The target is an HNH endonuclease from Stenotrophomonas: MIGRLFERLMGASLPTLQEGRPGTALLQALGSGDYGRLRTATATVALTRDAGVLDDLVAQLPYVEAARARYTTDPRWIREHYELDFVLRKLRYWRDGSGCLCQLYPHWMHYQPGREVASGHVLPLATGVADGGWGDTLDATCTVCGRGWRCTDREYHAPWWEWTPRPPA

The starting binder is a 119-residue nanobody: QGQLVESGGGLVQPGGSLRLSCADAGSITDSPLLAWYRQAPGKERELVARIIGGSDIVYADFVKGRFTISRDNAKSTLYLQMNSLKPEDTAMYYCARLAIGSDDIEAYWGQGTRVTVSA

Predicted starting complex, target first:
Amino acid sequence: MIGRLFERLMGASLPTLQEGRPGTALLQALGSGDYGRLRTATATVALTRDAGVLDDLVAQLPYVEAARARYTTDPRWIREHYELDFVLRKLRYWRDGSGCLCQLYPHWMHYQPGREVASGHVLPLATGVADGGWGDTLDATCTVCGRGWRCTDREYHAPWWEWTPRPPA
Amino acid sequence: QGQLVESGGGLVQPGGSLRLSCADAGSITDSPLLAWYRQAPGKERELVARIIGGSDIVYADFVKGRFTISRDNAKSTLYLQMNSLKPEDTAMYYCARLAIGSDDIEAYWGQGTRVTVSA
Repeated sequence: MIGRLFERLMGASLPTLQEGRPGTALLQALGSGDYGRLRTATATVALTRDAGVLDDLVAQLPYVEAARARYTTDPRWIREHYELDFVLRKLRYWRDGSGCLCQLYPHWMHYQPGREVASGHVLPLATGVADGGWGDTLDATCTVCGRGWRCTDREYHAPWWEWTPRPPA
Repeated sequence: QGQLVESGGGLVQPGGSLRLSCADAGSITDSPLLAWYRQAPGKERELVARIIGGSDIVYADFVKGRFTISRDNAKSTLYLQMNSLKPEDTAMYYCARLAIGSDDIEAYWGQGTRVTVSA
């Protein structure tokens, strides 16, 4: 297998993980050097609201930082940068008690509005078309903090979703 | 089609300013992730700034508030405003756009524009 991981991807070893902790499987995937596993683990981190999992990942934040550092400088790693930078953003946001998790919606392009509606995280209010005709919109309100959002359904080789704050009512 | 063209580089004195532009035939408007990278002589290519959608911006630590990334979707153009330039900013500057969601991520790079900061 001549996958994306070089034999000496920066050469640095990752901290040792403890078995049986809530975050261990996710951390193993985040540090695996395999983009498919990284992408899947990033989605799990992005979607979870489980405080036990998030607290455990935050307790092991240096592991994620070390995993991210293995991908520095070479632009071939832009997608790995993207995924790990989001994981770090969410974990730091959680660590710092920065506010409602819905504030992360603009920071990961795969927050699907249908999934957030089905999960009860937002209440849908209205549909429309983005200014300039670039995709359909959903206006929604966060069920936790009341923040208004507009989600634009965009496509570039694959669908992605752009979340922007709605003006106050 | 996916051809990105950078412009706006040049020779500038320390403390000066440049505005880099990166344009294409429309793909920037819909691209979820846009970035500026740079490569100095003898160094590896490094991130300068990136933007996801219209609102998620990350700058490298060395930027220290001197550079501003922005996008103009109507013109399908990505910008990097560079102020307070230093000799260590001397590099070839590249724009990139990223497609995510297929079997592989496609990254599209420009040819680069040269920035030289010398006393």

The site has a helical side, with target Ile78, Tyr82, Asp85 and Arg89, and a stretch of strands and loops presenting Met109, Tyr156 and Trp160. The nanobody meets it with its three binding loops, CDR1 to CDR3, and some framework. Numbering runs sequentially along each chain and follows no antibody scheme.

Every structure and outcome here comes from computation, with nothing measured in an assay. Each step mutates the baseline, the best binder so far.

## Step 1: Three positions in CDR3

Binder Leu98 touches target Ile78, Ala99 meets target Tyr156 and His157, and Ile105 meets target Tyr35 and Arg79. Should we expect weaker binding from leucine 98 to tryptophan, alanine 99 to aspartate and isoleucine 105 to serine?

Result: No, better binding is expected, and this becomes the baseline. Trp98 keeps target Ile78 and reaches Pro75, hydrogen bonding to its backbone, which a leucine side chain cannot do. Asp99 rests on target His157 and Ser105 on target Arg76. The larger ring may help, but the mutations share the credit.

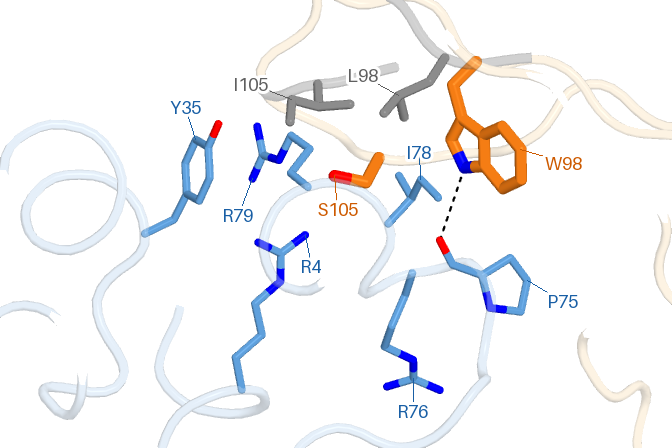
Leucine 98 to tryptophan and isoleucine 105 to serine, with old side chains gray, new ones orange, and target residues including Pro75, Arg76 and Ile78 blue. Each close-up shows one of several predicted models, with close polar atoms joined by dashes; only those that persist from model to model count as bonds in the text.

## Step 2: Positions 31, 32 and 105

Binder Ser31 touches target Tyr156, Pro32 nestles against target Met109, Tyr156 and Trp160, and Ser105 meets target Arg76. Do serine 31 to asparagine, proline 32 to tyrosine and serine 105 to glycine make a better binder?

Result: No, a far worse one is predicted. The nanobody cannot be placed reliably, so no contacts explain the loss.

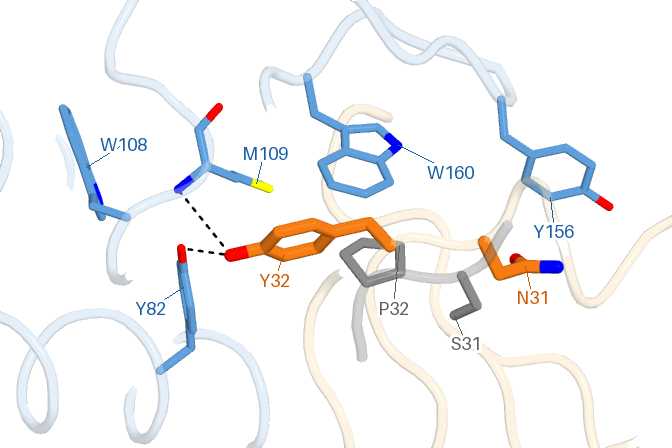
Proline 32 to tyrosine and serine 31 to asparagine, near target Met109, Tyr156 and Trp160.

## Step 3: Methionine in CDR1

Binder Pro32 sets its rigid ring against target Met109, Tyr156 and Trp160. With proline 32 to methionine alone, would the binder hold on more firmly?

Result: No, much less firmly, according to the prediction. Met32 keeps target Met109 and Trp160 but loses Tyr156, and binder Ile100 loses target Ala158 and Trp160. Proline probably supplies a compact shape and a backbone restraint that a flexible hydrophobic chain cannot replace.

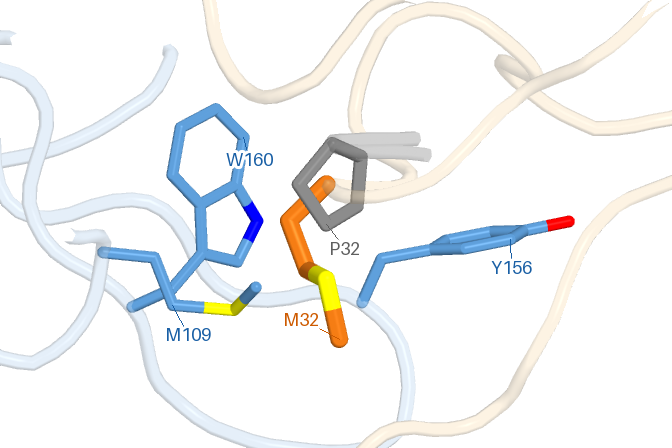
Proline 32 to methionine, beside target Met109, Tyr156 and Trp160.

## Step 4: A pair of leucines

In CDR2, Asp56 forms a salt bridge with target Arg89, while Gly101 in CDR3 grazes target His157 and Ala158. Should we anticipate weaker binding from aspartate 56 to leucine and glycine 101 to leucine?

Result: Yes, far weaker binding is anticipated, with no dependable pose. CDR3 may need glycine's flexibility, but this step cannot separate the mutations.

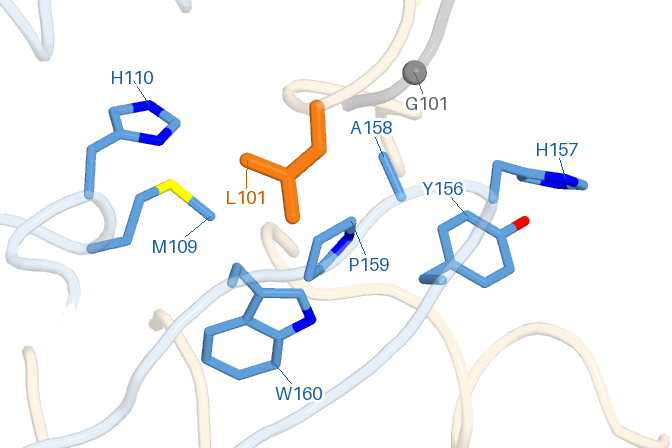
Glycine 101 to leucine, near target His157 and Ala158.

## Step 5: Positions 50 and 98

Arg50 in CDR2 touches target Ile78 and pairs with the charge of Asp85. Binder Trp98 covers target Pro75 and Ile78. Do arginine 50 to isoleucine and tryptophan 98 to leucine improve the binder?

Result: No, modelled binding is much worse. Both new residues touch target Ile78, but the salt bridge and Trp98's hold on target Pro75 are gone. Hydrophobic contact alone seems a poor substitute.

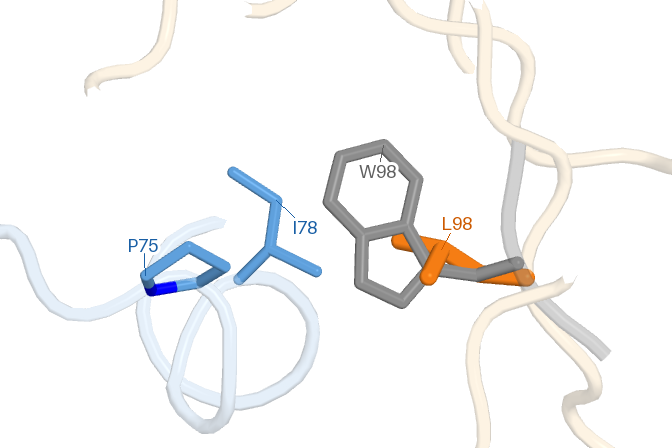
Tryptophan 98 to leucine, beside target Pro75 and Ile78.

## Step 6: Position 105 alone

Binder Ser105 lies against target Arg76. Would serine 105 to isoleucine, restoring the starting residue, give a firmer hold?

Result: No, the predicted hold is weaker. Ile105 touches target Arg79 instead, and hydrogen bonds to target Arg154, Trp160 and Pro75 disappear elsewhere. This suggests serine contributes to the gain in step 1, perhaps because isoleucine's bulk disturbs how the binder sits.

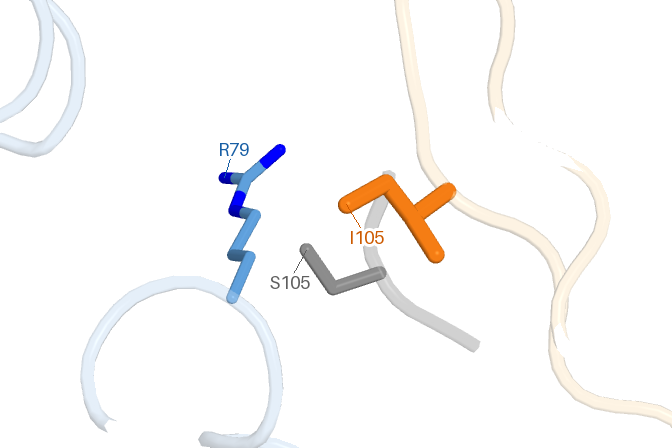
Serine 105 to isoleucine near target Arg79, with the old binder laid onto the new pose.

## Step 7: Across CDR1 and CDR2

Binder Thr29 has a backbone hydrogen bond to target Arg154, Arg50 bridges to target Asp85, and Gly53 brushes target Trp160. Would we expect threonine 29 to aspartate, arginine 50 to methionine and glycine 53 to phenylalanine to weaken binding?

Result: Yes, a large drop is expected, and the binder's placement is uncertain. Methionine cannot form arginine's salt bridge, though any of the mutations could be responsible.

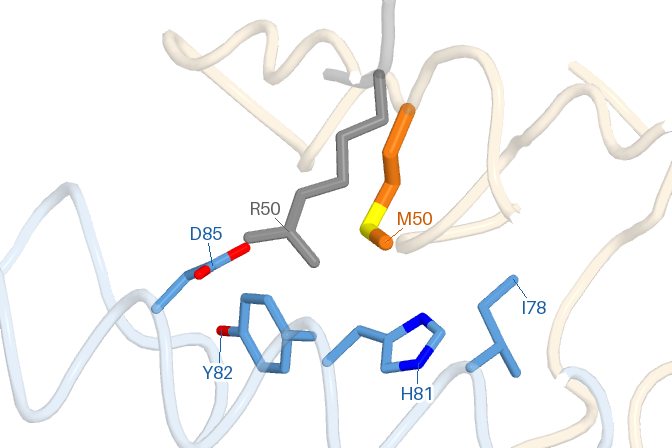
Arginine 50 to methionine, near target Ile78, Tyr82 and Asp85.

## Step 8: Threonine in CDR2

Binder Ile52 leans on target Tyr82. Does isoleucine 52 to threonine make a better binder?

Result: Yes, in the prediction it does, and Thr52 joins the baseline. It still touches target Tyr82, but the pose shifts: binder Leu33 reaches that ring too, and Trp98 gains target Arg79 and Met109. Hydrogen bonds to target Arg154, Trp160 and Pro75 are lost. The smaller, more polar side chain may let its neighbors settle closer.

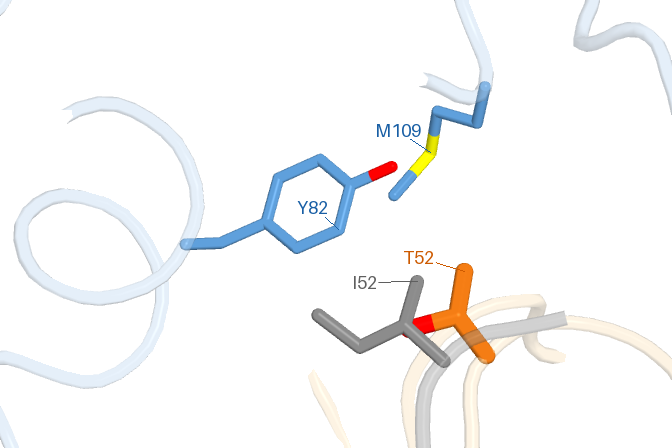
Isoleucine 52 to threonine, beside target Tyr82 and Met109.

## Step 9: Positions 29 and 56

Binder Thr29 now has no stable partner, while Asp56 hydrogen bonds to target His107. Would threonine 29 to isoleucine and aspartate 56 to histidine tighten the grip?

Result: No, the computed grip is far looser. Ile29 finds no partner either. His56 touches target His107 and bonds to the backbone of Pro106, while binder Gly54 loses its hydrogen bond to target Glu162. These modest changes do not explain so large a drop.

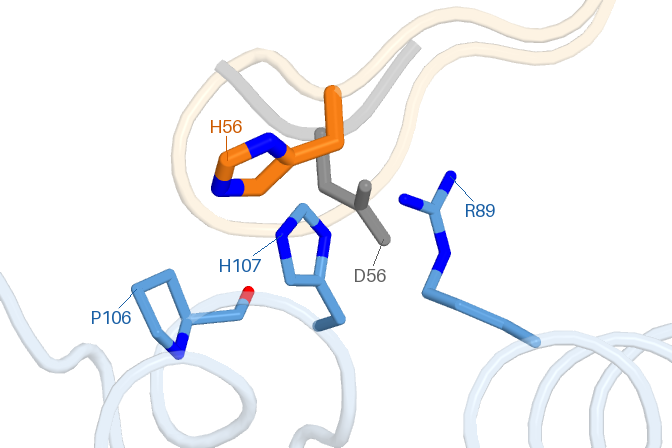
Aspartate 56 to histidine, near target Arg89, Pro106 and His107.

## Step 10: Larger side chains in each loop

Binder Asp30 touches target Tyr156, Gly53 skims target Trp160 and Glu162, and Ala107 meets target Ile78. Should we anticipate weaker binding from aspartate 30 to phenylalanine, glycine 53 to valine and alanine 107 to tyrosine?

Result: Yes, weaker binding is anticipated. Phe30 moves to target Trp134, Val53 meets target Trp108, Met109 and Trp160, and Tyr107 adds target Pro75. However, binder Arg50 loses target Tyr82, and Gly54 its bond to target Glu162. The added bulk may disrupt the existing fit.

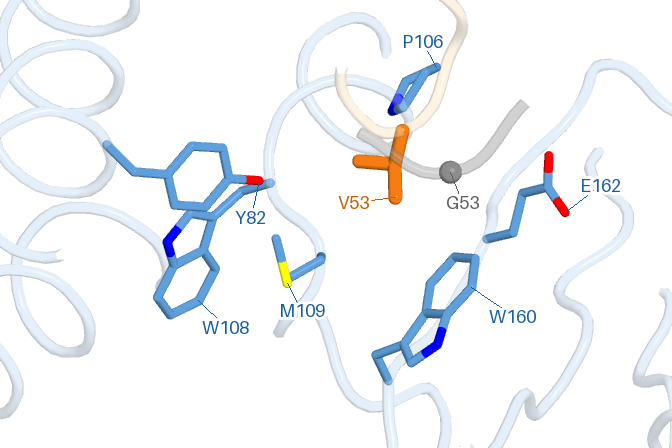
Glycine 53 to valine, near target Trp108, Met109 and Trp160.

## Step 11: An aspartate and two reversions

Binder Pro32 sits on target Met109, Tyr156 and Trp160, Thr52 on target Tyr82, and Trp98 on target Ile78, Arg79 and Met109. Do proline 32 to aspartate, threonine 52 to isoleucine and tryptophan 98 to leucine improve binding?

Result: No, predicted binding is far worse, and no trustworthy pose emerges. A charge against proline's hydrophobic patch is plausibly costly, and both reversions may contribute.

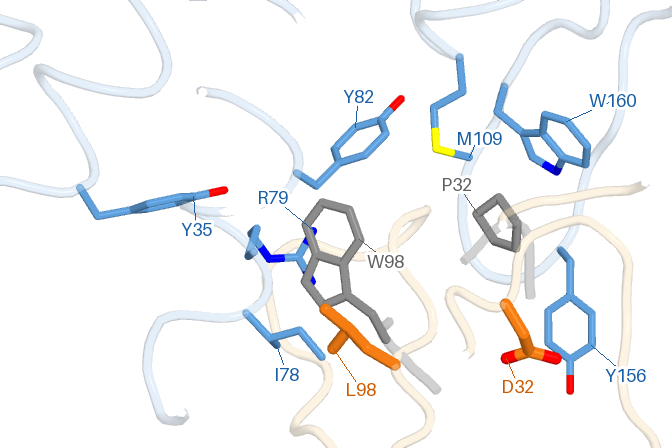
Tryptophan 98 to leucine and proline 32 to aspartate, near target Ile78, Met109 and Trp160.

## Step 12: Positions 56 and 105

Binder Asp56 bonds to target His107, and Ser105 now touches target Arg79. With aspartate 56 to leucine and serine 105 to valine, would the binder hold on more firmly?

Result: Yes, a firmer hold is predicted, and both enter the baseline. Leu56 lies among target Tyr82, Asp85, Phe86, Arg89 and His107, while Val105 keeps target Arg79. The pose shifts, and binder Asp30 gains a salt bridge to target Arg154. Leucine probably suits the aromatic rings around it, although neither mutation is isolated. Its presence in step 4 suggests that loss stems from Leu101 or the different baseline.

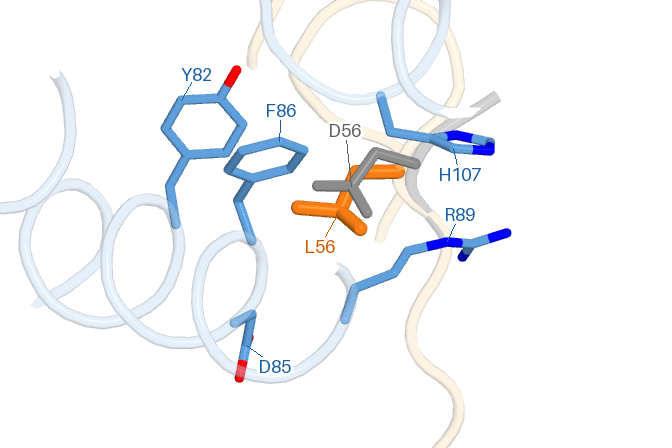
Aspartate 56 to leucine near target Tyr82, Phe86 and His107, with the old binder laid onto the new pose.

## Step 13: Hydrophobic swaps

Binder Pro32 and Ile100 share target Met109 and Trp160, also touching Tyr156 and Ala158 respectively. Should we expect proline 32 to leucine and isoleucine 100 to valine to weaken binding?

Result: Yes, much weaker binding is expected, with no reliable placement. Both residues remain hydrophobic, so shape probably matters here, as in step 3.

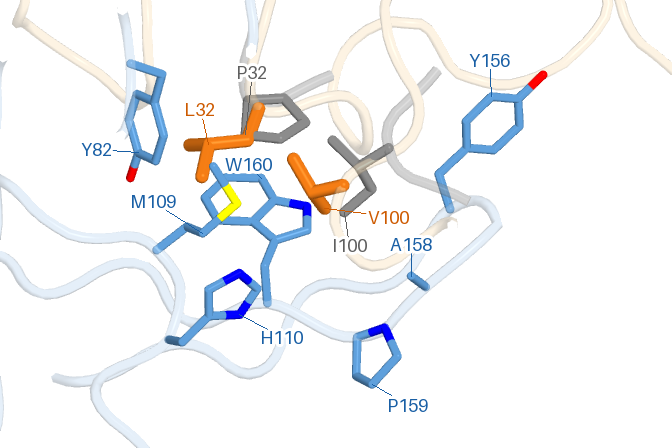
Isoleucine 100 to valine and proline 32 to leucine, near target Met109, Ala158 and Trp160.

## Step 14: Positions 32 and 98

Binder Pro32 occupies the same patch, and Trp98 again covers target Pro75 and Ile78. Do proline 32 to aspartate and tryptophan 98 to leucine make this baseline better?

Result: No, it is predicted to bind far worse, and its pose is unresolved. This echoes step 11, now with Thr52 retained.

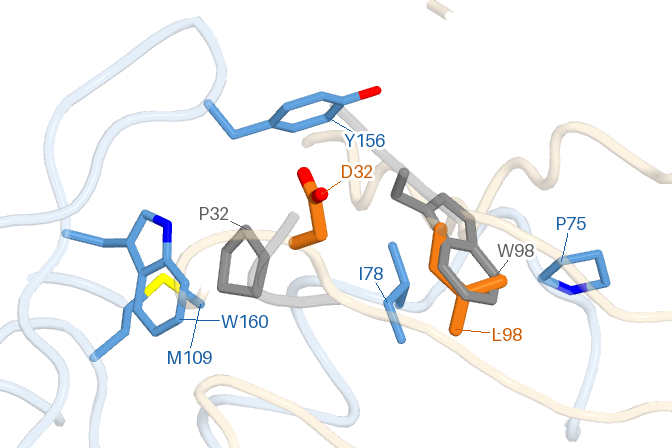
Tryptophan 98 to leucine and proline 32 to aspartate near target Pro75, Ile78 and Trp160, with the variant laid onto the earlier pose.

## Step 15: Positions 53, 100 and 101

Binder Gly53 lightly contacts the surface around target Trp160, Ile100 meets target Met109, Ala158 and Trp160, and Gly101 skirts target Tyr156 to Ala158. Would glycine 53 to phenylalanine, isoleucine 100 to tryptophan and glycine 101 to leucine strengthen the hold?

Result: No, the modelled hold is much weaker. Phe53 reaches target Met109, Trp160 and Glu162, Trp100 target Arg79 and Met109, and Leu101 target His157 and Ala158. Binder Ser55 loses backbone hydrogen bonds to target Pro106 and His107, suggesting the bulk displaces CDR2.

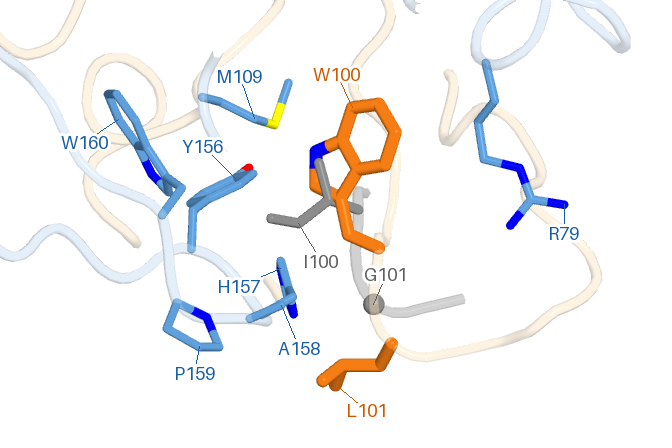
Isoleucine 100 to tryptophan and glycine 101 to leucine, near target Arg79, Met109 and His157.

## Step 16: One mutation per loop

Binder Pro32 rests on its hydrophobic patch, Leu56 lies between the target helix and His107, and Gly101 brushes the loop around target Ala158. Should we anticipate weaker binding from proline 32 to glutamate, leucine 56 to isoleucine and glycine 101 to methionine?

Result: Yes, far weaker binding is anticipated. Glu32 keeps proline's partners and Met101 touches target Ala158, but Ile56 loses the helix, meeting only target His107 and Trp108. Binder Asp30 loses its salt bridge. Buried charge, altered branching or lost flexibility could each contribute.

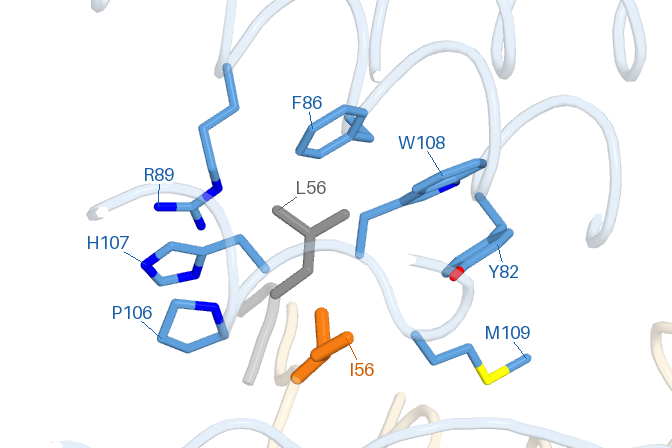
Leucine 56 to isoleucine, near target Tyr82, Phe86, His107 and Trp108.

## Step 17: Positions 29 and 54

Binder Thr29 again has its backbone hydrogen bond to target Arg154, and Gly54 grazes target Pro106, Trp160 and Glu162. Do threonine 29 to serine and glycine 54 to glutamate make a better binder?

Result: No, a much worse one is predicted. Ser29 has no steady contact, Asp30 loses its salt bridge, and Ser55 loses its bonds to target Pro106. Glu54 makes a backbone hydrogen bond to target Glu162 but brings their negative charges together, so repulsion is a plausible cause.

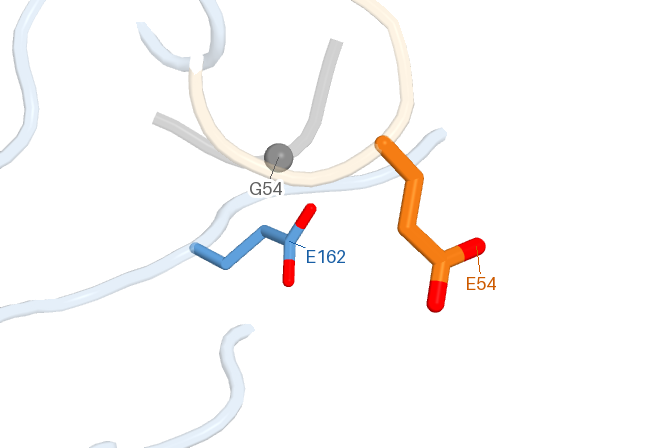
Glycine 54 to glutamate near target Glu162, with the old binder laid onto the new pose.

## What this target wants

The best design comes from step 12 and carries the new residues Thr52, Leu56, Trp98, Asp99 and Val105. It has a confidently modelled interface and is predicted to bind far better than the start: QGQLVESGGGLVQPGGSLRLSCADAGSITDSPLLAWYRQAPGKERELVARITGGSLIVYADFVKGRFTISRDNAKSTLYLQMNSLKPEDTAMYYCARWDIGSDDVEAYWGQGTRVTVSA

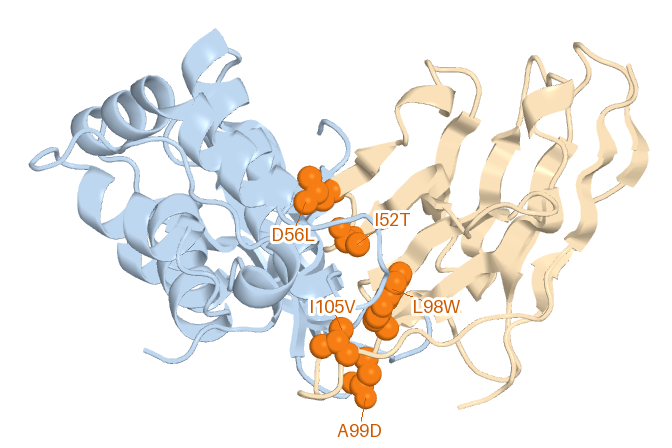
The final complex, with the target pale blue, the binder pale orange, and side chains that differ from the start as orange spheres.

On the patch formed by target Met109, Tyr156 and Trp160, the predictions favor a compact, rigid fit. Every variant replacing binder Pro32 fares far worse, though only methionine is tested alone. Binder Ile100 adds hydrophobic contact, Asp99 hydrogen bonds to target His157, and Asp30 pairs with target Arg154.

On the helical side, they favor threonine over isoleucine at binder position 52, against target Tyr82. Combined mutations also support Trp98 over target Pro75 and Ile78, Leu56 beside target Phe86, and a positive Arg50 opposite target Asp85. Binder position 105 appears to suit serine or valine, both smaller than isoleucine.

The predictions disfavor acidic residues at binder positions 32 and 54 and added bulk at Gly53 and Gly101, all judged from combined mutations. A glycine that hardly contacts this target may still be needed for the loop around it to fit.